# Antibody Fv design against a viral N-acetyltransferase domain-containing protein

The target was an N-acetyltransferase domain-containing protein from unclassified viruses.

Target sequence: MDRPPIHRLRRESNPHRPTLQNRVYVMVGDEVASEVEFDIALCDIAWVRTYAGHADRGYATLALADAVDWLRESGQCRSVSLFMWPQYGADYQRLYGFYRRLGFRPATRTERRKVWDRRPCRLVRDL

Starting Fv, numbered sequentially along each chain: VH: EVQLQQSGAELVRPGALVKLSCKASGFKLKYYYMHWVKQRPEQGLELIGWIDADNGKTIYDPKFQDKASITADTSSNTAYLQLSSLTSEDTAVYYCARLESRYGLYWGQGTTLTVSS VL: DIKMTQSPSSMSASLGESVTITCKASRDVFEFLSWYQQKPWKSPKTLIYYYNILADGVPSRFSGSGSGQDYSLTISSLESDDTATYYCLQHFDDPPTFGSGTKLELK

All structures and changes in binding described here were predicted, not measured.

## CDR-H3 and the target's acidic patch

Round 1 made heavy Y103R + light E31K. The tyrosine had touched target Q21 and hydrogen-bonded to D39, while the glutamate had no steady contact. Predicted affinity rose sharply, and this became the working design. Heavy R103 formed a salt bridge with target E37, which probably outweighed repulsion from nearby target R23. Light K31 found no partner, though it may have contributed.

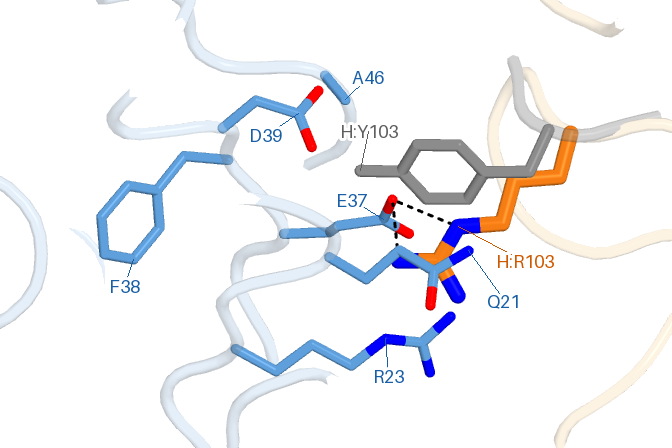
Heavy Y103R, old side chain gray and new orange, with target Q21, R23, E37 and D39 in blue. These views use one predicted model apiece and draw its polar contacts as dashes; some don't hold up in repeat predictions, and the text doesn't count them.

Round 2 combined heavy D54N + heavy R103Y + light Y49F, at residues that had bonded to target R49, E37 and Q21, respectively. The variant ranked far lower. Heavy Y103 regained target D39, but two salt bridges and the light-chain hydrogen bond disappeared, the likely cost.

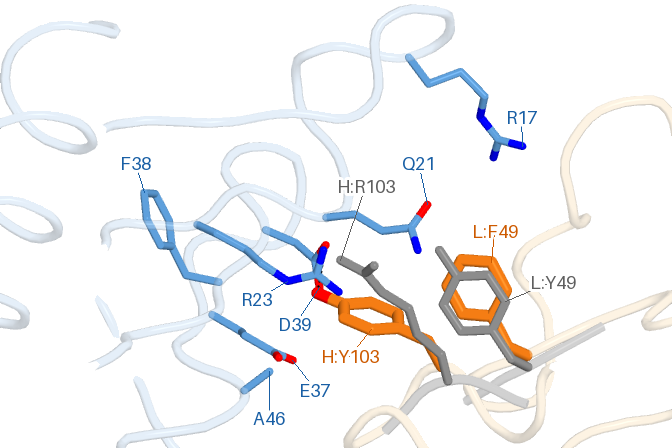
Heavy R103Y + light Y49F near target Q21, E37 and D39.

Round 3 tried heavy T58I + S101G. The threonine had no steady contact; the serine had hydrogen-bonded to target E37 and rested against W47. The modelled interface deteriorated greatly. Glycine only grazed target W47, and heavy E100 lost its salt bridge to target R23, losses that new contacts elsewhere apparently could not offset.

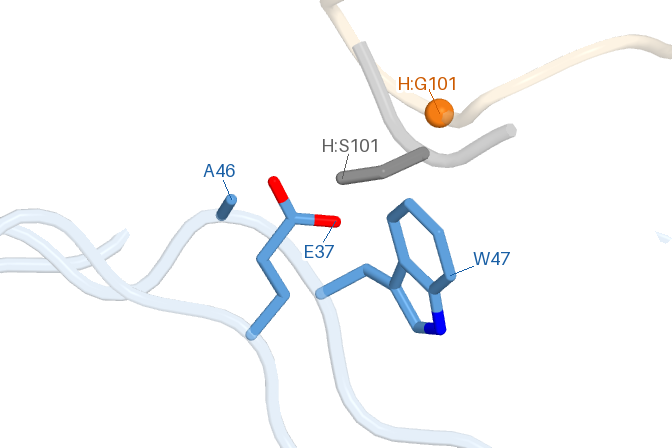
Heavy S101G beside target E37, A46 and W47.

Round 4 introduced heavy R102I + light F92L. The arginine had formed salt bridges with target D39 and D44, and the phenylalanine had lain against target F83 and W85. This was a much poorer predicted binder, with no reliable placement on the target. Isoleucine's inability to pair with acids was a plausible cause.

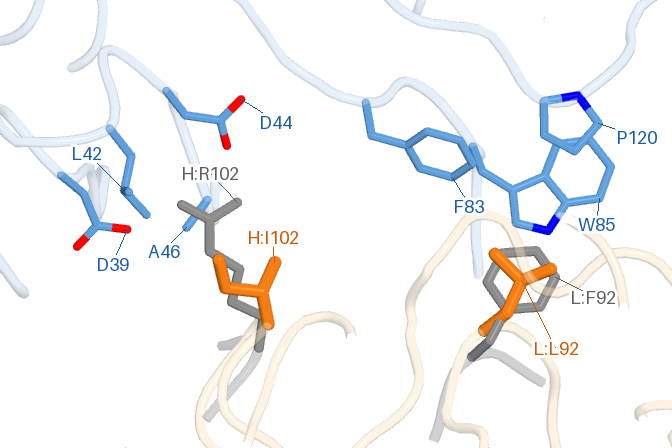
Heavy R102I + light F92L with target D39, D44, F83 and W85.

## The aromatic contacts and neighbouring loops

Round 5 made heavy Y31I + heavy Y33W + light F92N. Heavy Y31 had contacted target V32 and Y51; heavy Y33, target W47, R49 and Y88; and light F92, target F83 and W85. Predicted affinity fell steeply. No dependable binding mode emerged, perhaps because several aromatic contacts were disturbed together.

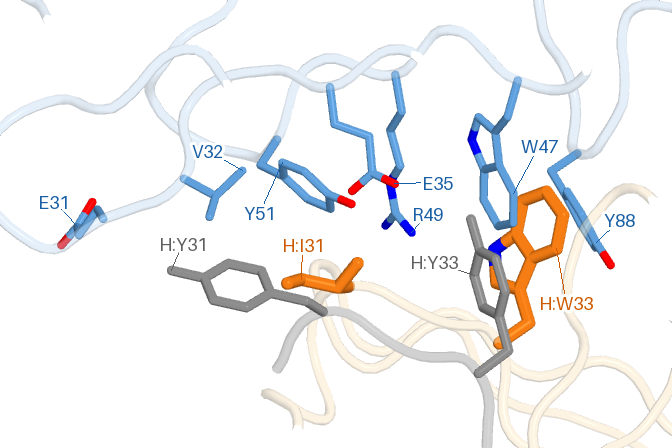
Heavy Y31I + Y33W among target V32, W47, R49, Y51 and Y88.

Round 6 tested heavy N55D + T58I + S101G. The asparagine had brushed target R49, the threonine had no partner, and the serine had engaged target E37 and W47. The variant badly underperformed in silico. The aspartate made no steady contact, and losing the serine's hydrogen bond again seemed the likeliest explanation.

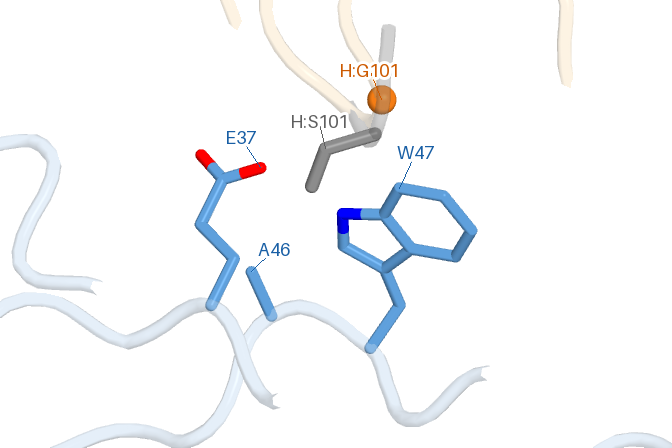
Heavy S101G with target E37, A46 and W47.

Round 7 paired light F92V + D94I. The phenylalanine had covered target F83 and W85, whereas the aspartate had scarcely reached target Y88. The design ranked lower. Isoleucine met target Q87 and Y88, but valine lost W85 while keeping F83, suggesting that the large ring mattered more than the added contacts.

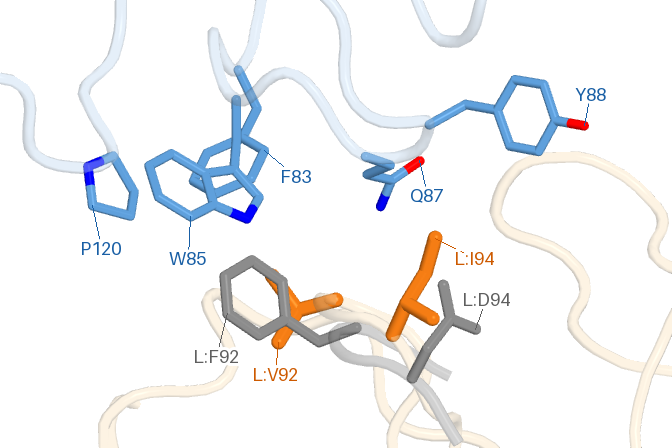
Light F92V + D94I near target F83, W85, Q87 and Y88.

Round 8 combined heavy T58I + light F30Y. Only the phenylalanine had touched the target, at F83 and P120. The modelled interface improved, and both substitutions entered the working design. Tyrosine kept those contacts and isoleucine made none, while heavy K57 reached target Y88 and light I53 reached target L42. The benefit may have been indirect, and neither substitution could be credited alone.

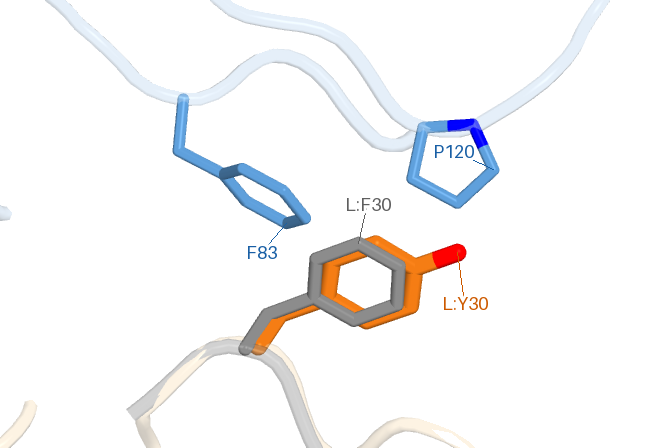
Light F30Y against target F83 and P120.

Round 9 tried heavy Y33E + light L54F. The tyrosine had leaned on target W47 and hydrogen-bonded to R49; the leucine's backbone had bonded to target R17. Predicted affinity fell. The backbone bond survived, but glutamate merely grazed target Y88 and formed no salt bridge with R49, pointing to the missing ring as a cause.

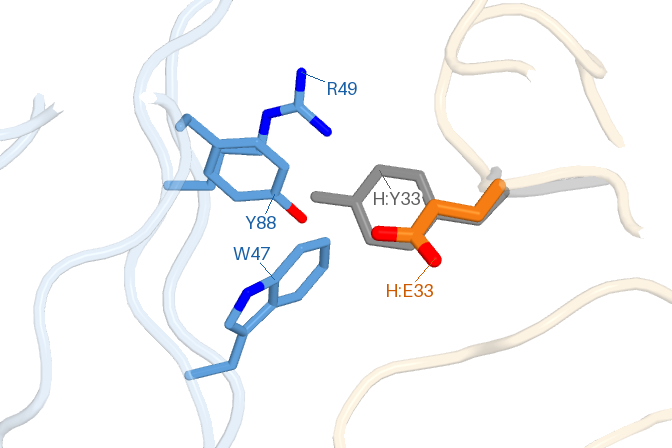
Heavy Y33E beside target W47, R49 and Y88.

## The salt bridges

Round 10 made heavy D54L + heavy R102S + light Y30H. The aspartate had paired with target R49 and the arginine with target D39 and D44; the tyrosine had touched target F83 and P120. The variant ranked far lower and could not be placed reliably, plausibly because both charged anchors were gone.

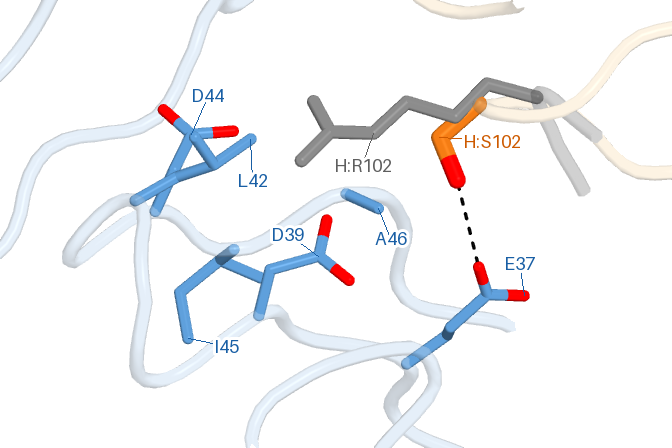
Heavy R102S near target D39, D44 and A46.

Round 11 introduced heavy R102Y + light D94I, replacing the partner of target D39 and D44 and a residue that had skimmed target Y88. Predicted affinity dropped sharply, and the complex's geometry was uncertain. Light I94 had allowed a defined complex in round 7, so suspicion fell on the lost arginine.

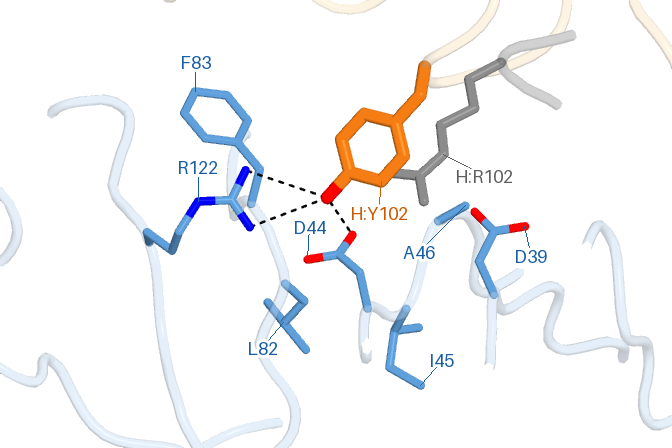
Heavy R102Y with target D39, D44, F83 and R122.

Round 12 tested heavy R103L + light Y30D + light D56N. The original residues had contacted, in turn, target Q21 and E37, F83 and P120, and N14 and R17. The result was a far poorer predicted binder. Without a trustworthy structure, the effects of removing salt bridges and an aromatic ring could not be separated.

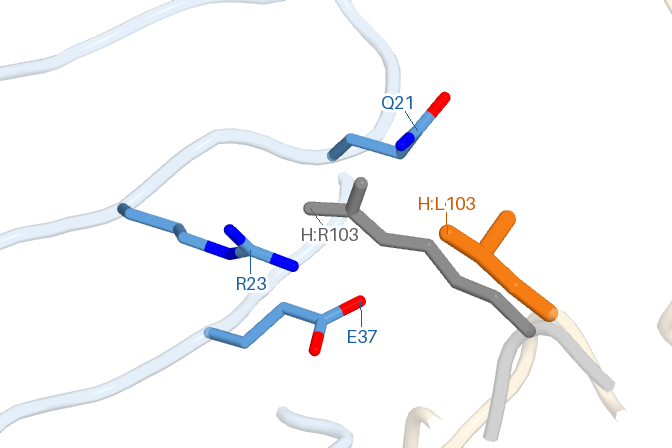
Heavy R103L beside target Q21, R23 and E37.

## Around CDR-L2 and the heavy-chain loops

Round 13 paired light Y49P + F92V. The framework tyrosine had hydrogen-bonded to target Q21, and the phenylalanine had rested on target F83 and W85. The modelled interface deteriorated markedly. Proline made no steady contact, valine again missed target W85, and heavy R103 lost target E37. Proline may also have distorted its strand.

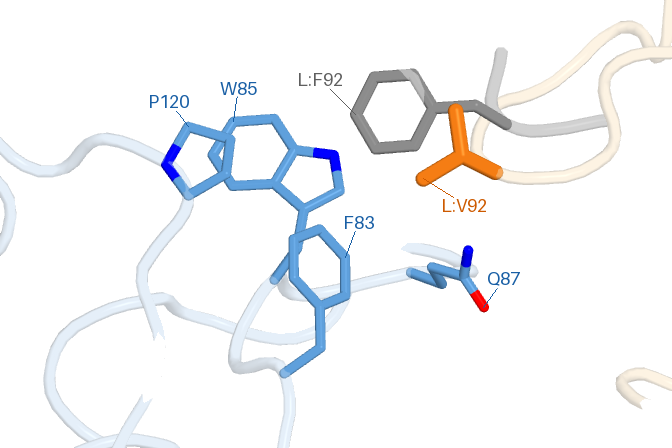
Light F92V near target F83, W85, Q87 and P120.

Round 14 made heavy D52E + light I53L. The aspartate had formed a salt bridge with target R49, and the isoleucine had touched target L42. The variant strongly underperformed in silico. Both replacements barely met those partners. Glutamate kept the charge, but its extra length probably spoiled the salt bridge's geometry.

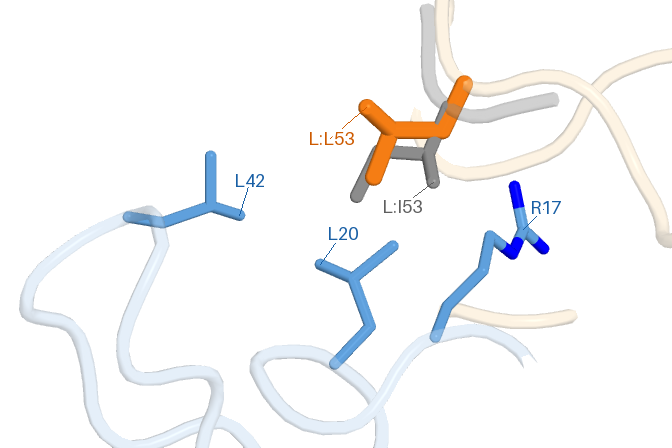
Light I53L with target R17, L20 and L42.

Round 15 combined heavy L29I + heavy L99G + light I53L. Of these, only light I53 had a steady contact, with target L42. The variant outperformed the working design in silico and replaced it. Light L53 held that contact, and heavy E100 newly met target W47. Neither heavy-chain replacement engaged the target, although glycine might have let CDR-H3 settle differently. The result also implicated heavy D52E in the previous round's decline.

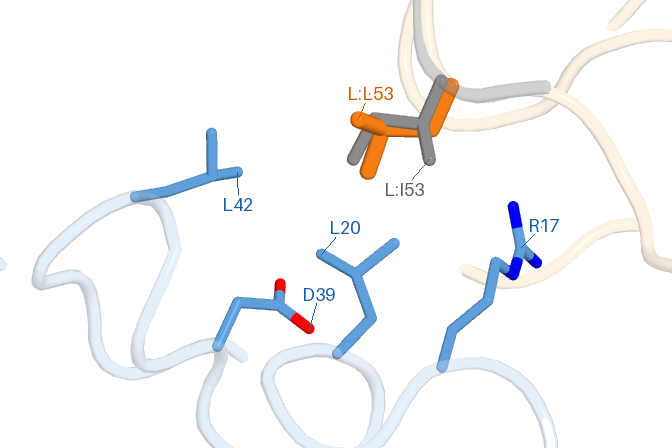
Light I53L among target R17, L20, D39 and L42.

Round 16 tried heavy W50V + S101V + R102M. These residues had contacted target Y88, E37 and W47, and D39, D44 and A46, respectively. Predicted affinity fell greatly. The Fv shifted, with both valines against target Y88 and methionine on W47, and heavy Y33 lost its packing against target W47 and R49. Hydrophobic contacts seemingly could not replace the polar ones.

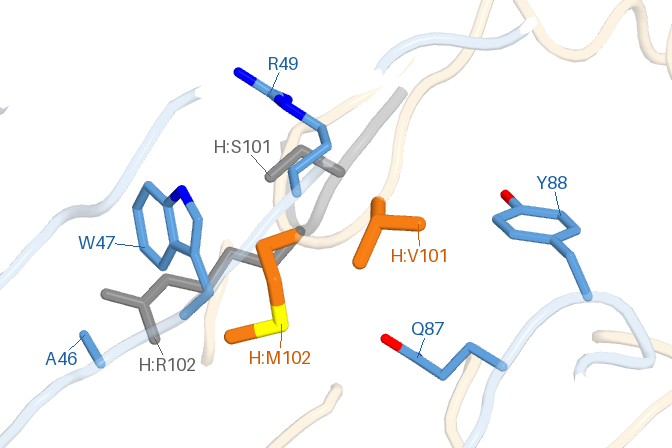
Heavy R102M + S101V with target W47, R49 and Y88, the old binder overlaid on the new pose.

## The whole interface

The round 15 design was the best overall and ranked far higher than the start. It carried heavy L29I + T58I + L99G + Y103R and light F30Y + E31K + I53L.

Final Fv: VH: EVQLQQSGAELVRPGALVKLSCKASGFKIKYYYMHWVKQRPEQGLELIGWIDADNGKIIYDPKFQDKASITADTSSNTAYLQLSSLTSEDTAVYYCARGESRRGLYWGQGTTLTVSS VL: DIKMTQSPSSMSASLGESVTITCKASRDVYKFLSWYQQKPWKSPKTLIYYYNLLADGVPSRFSGSGSGQDYSLTISSLESDDTATYYCLQHFDDPPTFGSGTKLELK

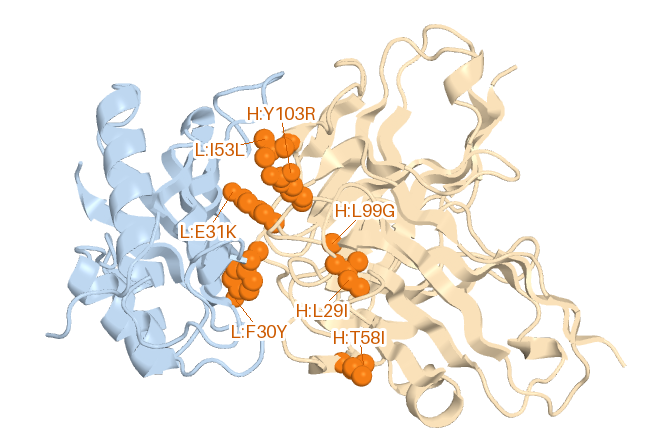
The final complex, target pale blue and binder pale orange, with side chains that differ from the start as orange spheres.

## What this target wants from a binder

The predictions favored a CDR-H3 matched to the target's acidic patch: heavy R102 for target D39 and D44, and heavy R103 and the hydroxyl of heavy S101 for target E37. Basic target residues were met by acids, with short aspartates at heavy 52 and 54 for target R49, heavy E100 for target R23, and light D56 for target R17.

Around these charges, the models favored aromatic rings. Heavy Y31, Y33 and W50 covered target V32, Y51, W47 and Y88, while light Y30, F32 and F92 covered target F83, W85 and P120. Light Y49 supplied a hydrogen bond to target Q21, and either isoleucine or leucine at light 53 could meet target L42.

Substitutions always came in groups, so these individual preferences remained inferences. The predictions argued against removing either CDR-H3 arginine, replacing heavy S101 with glycine, lengthening or neutralizing the CDR-H2 aspartates, and trading interface rings for smaller or acidic side chains.